The target is the bacterial medium/long-chain acyl-CoA thioesterase YigI.

Target sequence: MVKFQPTDLHFEARVRSSFEKQGVMATIGAHLIKVVPGEVEIEFPYSLSLSQQNGYIHAGVMTTVVDSACGYAAYTLMPVEAEVLTIEYKVNFMSPAVGEIFKGSGKVVKAGRNITVCAGDVIAVANGKEKVVATMLATMIAVRT

Starting minibinder sequence: GFELSDWEKERLKRILLALYADEQEAAEDGDFEFMSLIQEVIEDILRRFGLSEEDFDITEEDLEEFRRQQ

All structures and binding outcomes described here are computed predictions, not measurements.

The first candidate has arginine in place of Glu25, in the binder's first helix, and ranks about level with the starting design. Glu25 forms a salt bridge with target Arg113, while the arginine rests against that residue and brings a like charge close to it. The new side-chain contact may offset the repulsion, or the salt bridge may simply be worth little. The starting design remains the parent sequence, the best design so far, on which the next candidate is built.

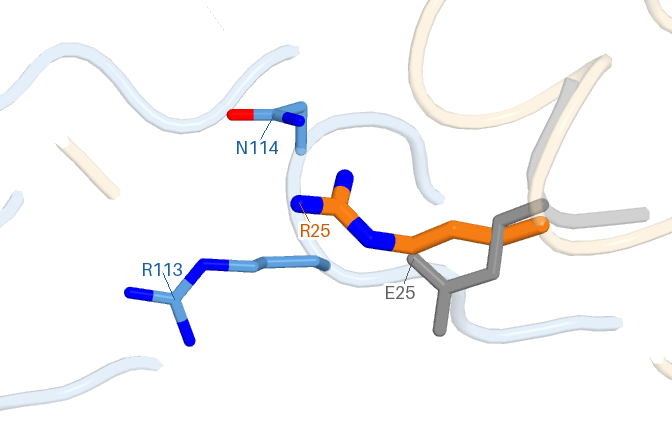
Arginine in place of binder Glu25 is shown near target Arg113 and Asn114, with the old side chain gray, the new one orange and target residues blue. Only one of the repeated predictions is pictured each time, with dashes for its possible hydrogen bonds; a bond that most other predictions lack is treated as absent in the text.

Threonine in place of Val41, in the second helix, leaves predicted binding essentially unchanged. The valine lies against target Glu88 and Thr139, and the threonine exchanges those contacts for a hydrogen bond to Glu88. The two side chains are similar in size and shape, and the trade appears to be an even one. The mutation is not kept.

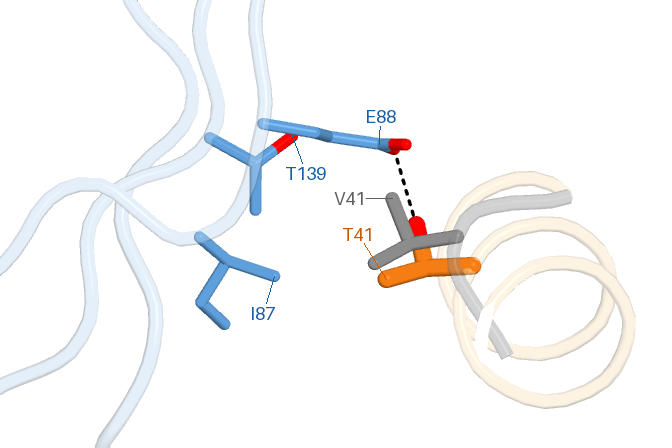
Threonine in place of binder Val41, with target Ile87, Glu88 and Thr139.

The next candidate combines proline in place of Asp6, glycine in place of Ser36, isoleucine in place of Leu37 and aspartate in place of Glu64, and its rank hardly moves. The mutations span all three helices, but positions 6, 36 and 64 have no lasting contact with the target before or after. At position 37, either side chain only grazes target Val117. The result fits a largely undisturbed interface, and the parent sequence stays.

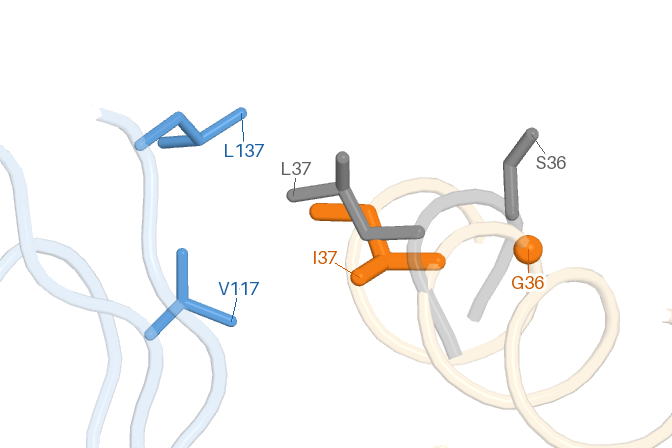
Isoleucine in place of binder Leu37 and glycine in place of Ser36, with target Val117 and Leu137.

With lysine in place of Asp44, in the second helix, predicted binding is about the same. The aspartate holds a negative charge near target Glu88, and the lysine turns that pairing into a salt bridge. Meanwhile, binder Asp22 loses contact with target Gly112, and binder Val41 with target Thr139. Those losses may cancel the gain, or water may screen the charges enough that neither arrangement matters much. The lysine is not carried forward.

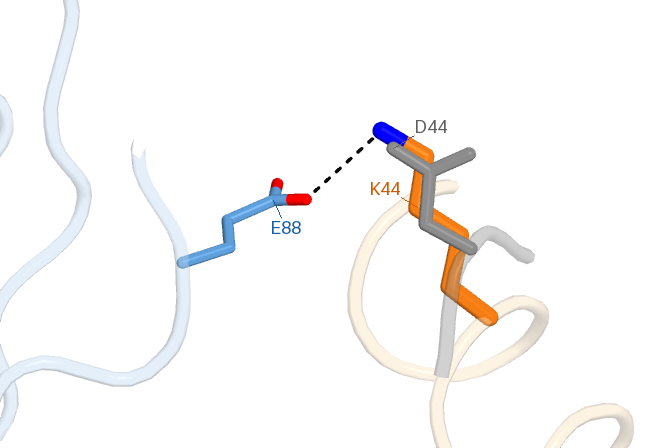
Lysine in place of binder Asp44, beside target Glu88.

Tyrosine in place of Arg14, in the first helix, ranks higher than the parent sequence. The arginine has no settled partner on the target, whereas the tyrosine lies against target Ile141, and binder Ala18 now reaches that residue too. An aromatic ring offers a broad, fairly rigid face to a nonpolar side chain on a strand, so better coverage of Ile141 is a likely source of the gain. This candidate becomes the parent sequence.

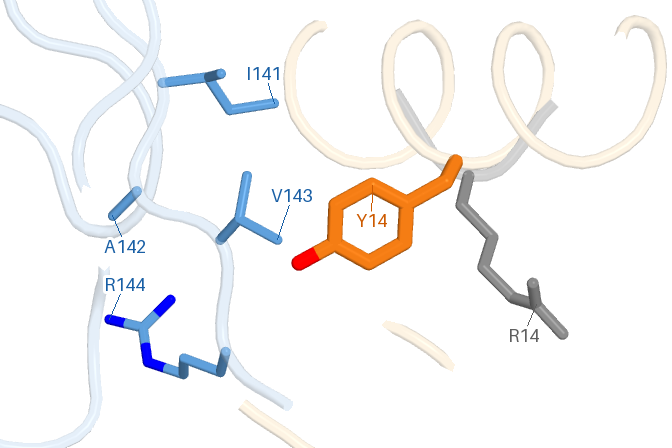
Tyrosine in place of binder Arg14, with target Ile141, Ala142, Val143 and Arg144.

Asparagine in place of Ala18, one turn along the same helix, makes predicted binding much weaker. The alanine's methyl group nestles against target Asn114 and Ile141. With asparagine, the binder has no reliable placement on the target, so there are no new contacts to read. A larger, polar side chain probably does not fit where the helix approaches so closely. Ala18 stays.

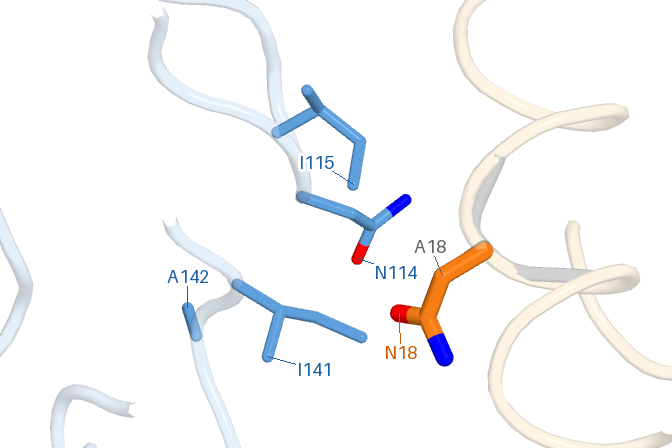
Asparagine in place of binder Ala18, with target Asn114, Ile115, Ile141 and Ala142.

A candidate with glutamine in place of Phe66, in the third helix, ranks far lower. The phenylalanine leans on target Asn114, and without it the modelled complex becomes uncertain. A flexible, polar glutamine is presumably a poor substitute for the ring against this target loop. The ring might also help hold the binder's helices together, a role this result cannot separate from the contact. The mutation is dropped.

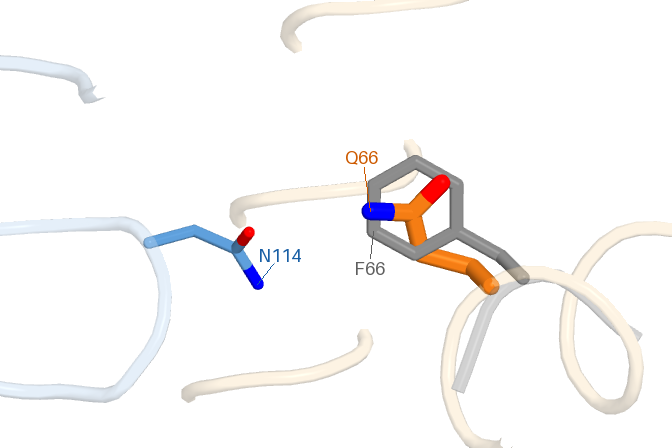
Glutamine in place of binder Phe66, next to target Asn114.

Threonine in place of Ala18 gives much weaker predicted binding. The alanine's fit against target Asn114 and Ile141 gives way to a complex that cannot be modelled with confidence. Threonine branches right beside the backbone and is less suited to a helix than alanine. Like asparagine, it also adds bulk and polarity, which suggests that this site needs a small, nonpolar residue. The parent sequence is unchanged.

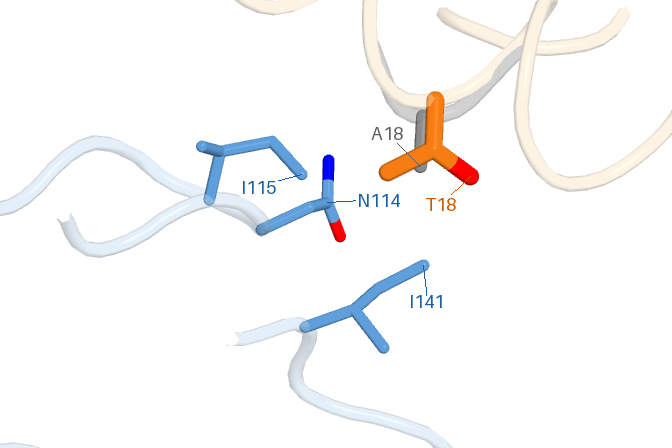
Threonine in place of binder Ala18, with target Asn114, Ile115 and Ile141.

With glutamine in place of Glu8, early in the first helix, the design ranks higher. Neither residue makes a persistent contact with the target. Elsewhere, binder Ile15 loses contact with target Ile141, and binder Phe34 with target Val117. The mutation removes a negative charge, but the contacts do not explain the improvement. Gln8 joins Tyr14 in the parent sequence.

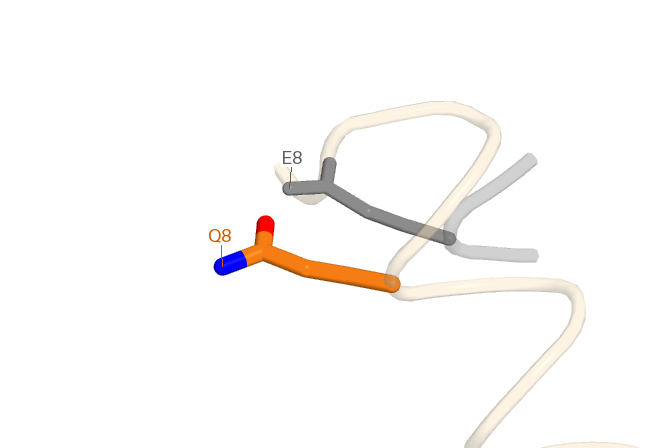
Glutamine in place of binder Glu8, with no target residue near enough to be drawn.

Phenylalanine in place of Leu19, in the first helix, ranks far lower than this parent sequence. The leucine touches target Ile115, and the ring extends that reach to target Ile87 and Thr139, while binder Val41 loses its own contact with Thr139. One reading is that the larger side chain competes for space with its present neighbours in the binder. Touching more of the target does not by itself strengthen predicted binding, and the candidate is set aside.

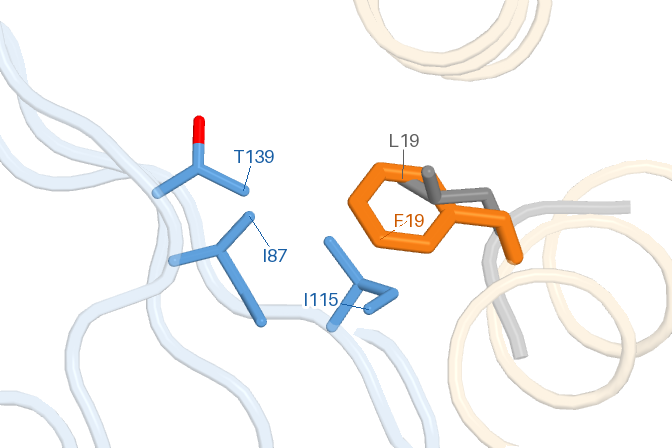
Phenylalanine in place of binder Leu19, with target Ile87, Ile115 and Thr139.

Tyrosine in place of Leu51, in the loop after the second helix, makes no appreciable difference to the ranking. Neither side chain engages the target in a sustained way. Binder Leu19 picks up a contact with target Ile87, to no evident benefit, and the parent sequence keeps Leu51.

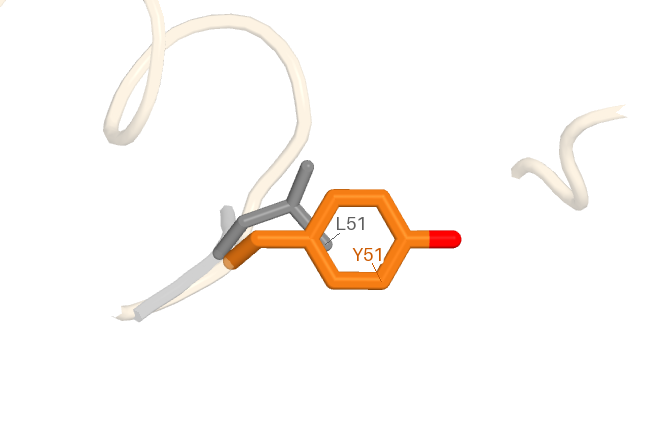
Tyrosine in place of binder Leu51, too far from the target for any of its residues to appear.

The next candidate carries histidine in place of Tyr14, aspartate in place of Ala21, tyrosine in place of Asp22 and leucine in place of Phe34. Predicted binding is far weaker, and no dependable bound arrangement emerges. In the parent sequence, binder Tyr14 covers target Ile141, binder Ala21 brushes target Asn114, and binder Phe34 spreads over target Lys110, Ala111, Gly112 and Ile115.

Binder Asp22 sits against the target stretch from Gly112 to Ile115, hydrogen bonding to the backbone of Arg113, Asn114 and Ile115 and to the Asn114 side chain. A compact carboxylate suits the backbone amides of such a turn, and tyrosine could hardly reproduce that network. Its loss is a plausible cause, but the blame cannot be assigned to any one of these mutations. None is kept.

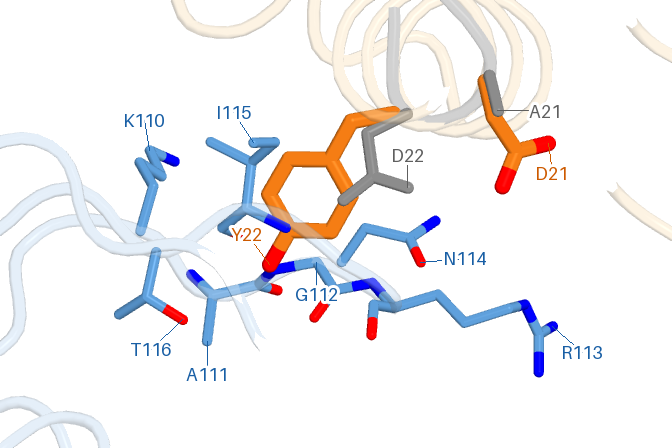
Tyrosine in place of binder Asp22 and aspartate in place of Ala21, laid onto the earlier design's pose, with target residues Lys110 through Thr116.

Tyrosine in place of Asp31, in the loop between the first two helices, sends the design far lower in rank. The aspartate makes a salt bridge with target Lys110, and the tyrosine version cannot be positioned on the target with any certainty. A neutral ring cannot supply that charge pairing, which may anchor this end of the binder, although a change in the loop's shape could also contribute. Asp31 is retained.

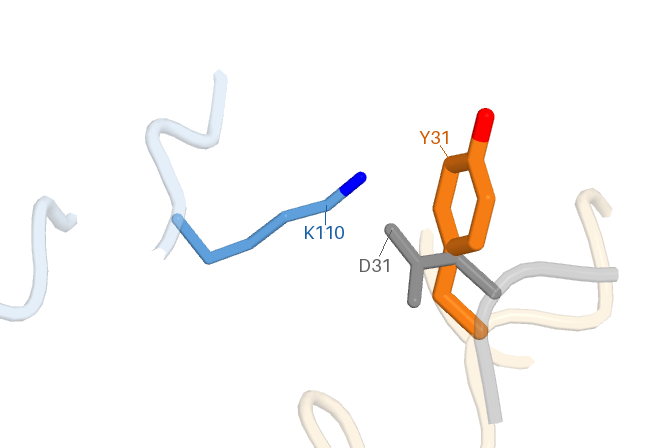
Tyrosine in place of binder Asp31, near target Lys110.

For lysine in place of Glu33, near the start of the second helix, predicted binding is much weaker. In the parent sequence, Glu33 also forms a salt bridge with target Lys110. The new lysine finds no stable partner on the target, and binder Phe34 loses contact with target Ile115. Reversing the charge probably does more than remove a salt bridge, since it makes the binder's acidic patch less welcoming to Lys110. The mutation is discarded.

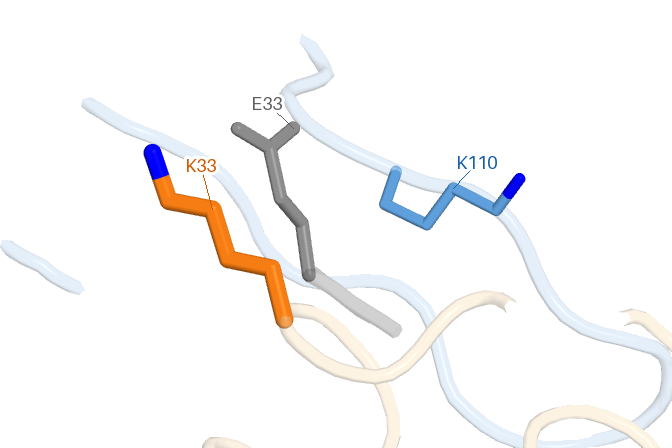
Lysine in place of binder Glu33, with target Lys110.

The candidate with aspartate in place of Phe34, in the second helix, ranks far lower. The phenylalanine lies across target Lys110, Ala111, Gly112 and Ile115, while the aspartate version yields no trustworthy model of the complex. Glycine leaves the target backbone accessible to a flat ring, and a short, charged group would likely cover that surface poorly and be costly to bury. Phe34 remains in the parent sequence.

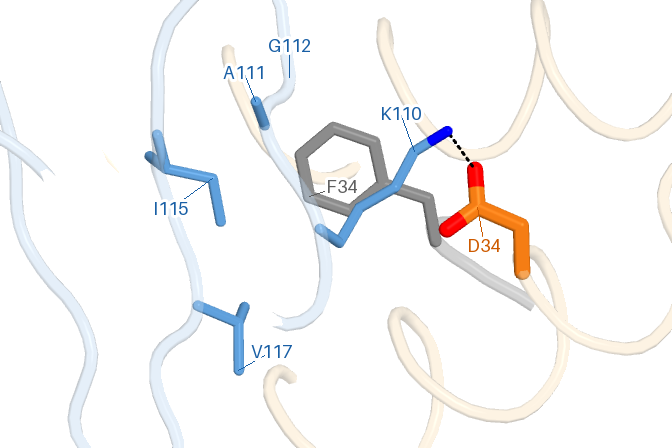
Aspartate in place of binder Phe34, with target Lys110, Ala111, Gly112, Ile115 and Val117.

Another candidate brings together proline in place of Asp6, phenylalanine in place of Leu19, leucine in place of Ile38 and isoleucine in place of Val41, and predicted binding is stronger. Position 6 still has no regular contact with the target. Phe19 meets target Ile87 as well as Ile115, and Leu38 settles against Ile115, where Ile38 has no steady contact. Ile41 only skims target Glu88, Val117 and Thr139, whereas the valine sits against Glu88 and Thr139. Binder Ile15 loses contact with target Ile87, binder Phe34 parts from target Ile115, and binder Glu33 gives up its salt bridge to target Lys110.

Phe19 alone ranks far lower, so its effect evidently depends on the surrounding sequence. Here the ring no longer presses on target Thr139, and the mutations at binder positions 38 and 41 may let it fit the target's isoleucines more comfortably. No single mutation can be credited, and all four pass into the parent sequence.

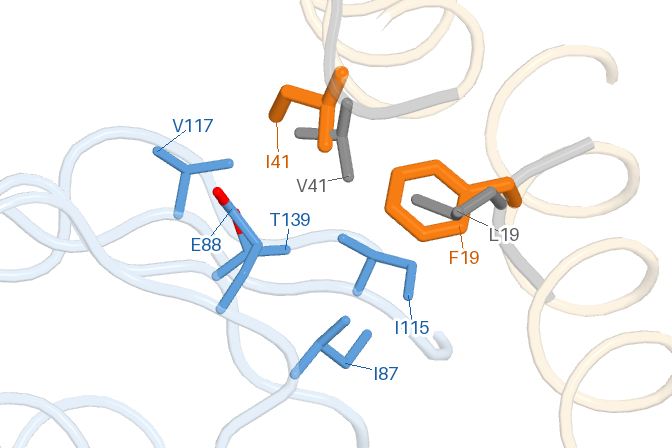
Phenylalanine in place of binder Leu19 and isoleucine in place of Val41, with target Ile87, Glu88, Ile115, Val117 and Thr139.

A candidate with serine in place of Arg11, phenylalanine in place of Tyr14, valine in place of Ala21 and threonine in place of Ile41 ranks lower. Ser11 lacks the arginine's glancing contact with target Leu85, while Phe14 keeps a ring on target Ile141. Val21 lightly touches target Arg113 as well as Asn114, and Thr41 stays in faint contact with target Glu88 and Thr139 but not Val117.

Elsewhere, binder Glu33 regains its salt bridge with target Lys110, but binder Arg67 comes close to the like charge of target Arg113. Binder Gln70 trades its contact with target Arg113 and its hydrogen bond to Asn114 for a backbone hydrogen bond with target Arg144. A poorer fit around the Arg113 loop may account for the decline, though the mutations' separate effects are unknown. The parent sequence stands.

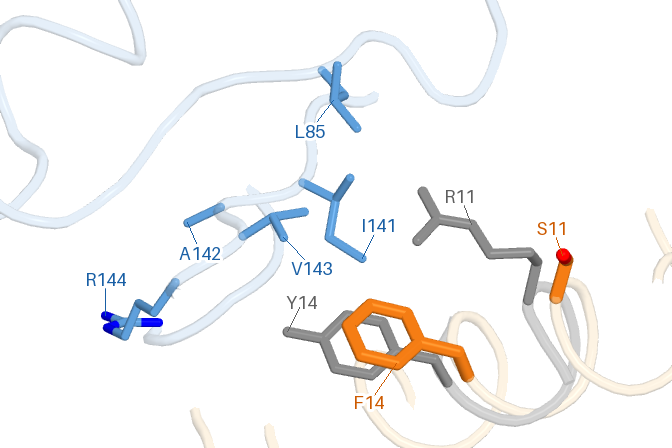
Phenylalanine in place of binder Tyr14 and serine in place of Arg11, with target Leu85, Ile141, Ala142, Val143 and Arg144.

The best design overall carries Pro6, Gln8, Tyr14, Phe19, Leu38 and Ile41. It ranks far higher than the starting design, and its interface is predicted with confidence.

Final minibinder sequence: GFELSPWQKERLKYILLAFYADEQEAAEDGDFEFMSLLQEIIEDILRRFGLSEEDFDITEEDLEEFRRQQ

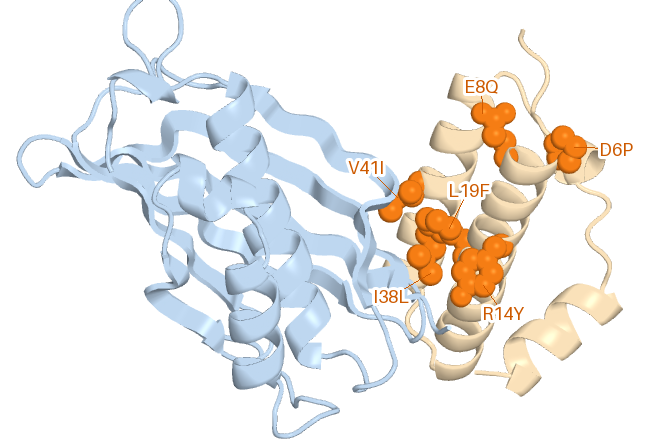
The whole final complex, with the target pale blue, the binder pale orange and the side chains that differ from the start as orange spheres.

Against YigI, the predictions favor a binder that covers the nonpolar strand residues and grips the adjoining loop. On the strands, that means an aromatic residue at binder position 14 over target Ile141, a small alanine at 18, and hydrophobic side chains at 19, 37 and 38 against target Ile87, Ile115 and Val117. Positions 19, 38 and 41 are best varied together, since phenylalanine at 19 is favored only in combination. At the loop, the favored design keeps binder Asp22 hydrogen bonded to the target backbone from Arg113 to Ile115, although that aspartate is never tested alone. Binder Phe34 supplies a ring over target Lys110 to Gly112, and binder Phe66 another against target Asn114, with binder Gln70 hydrogen bonding alongside.

Charge appears to matter most near target Lys110, where the predictions favor aspartate at binder position 31 and disfavor lysine at 33. Charge reversals at binder positions 25 and 44 make little difference. The mutations to avoid, on these predictions, are larger polar residues at 18, polar or charged replacements for the rings at 34 and 66, added bulk at 19 on its own, and loss or reversal of the negative charge facing target Lys110.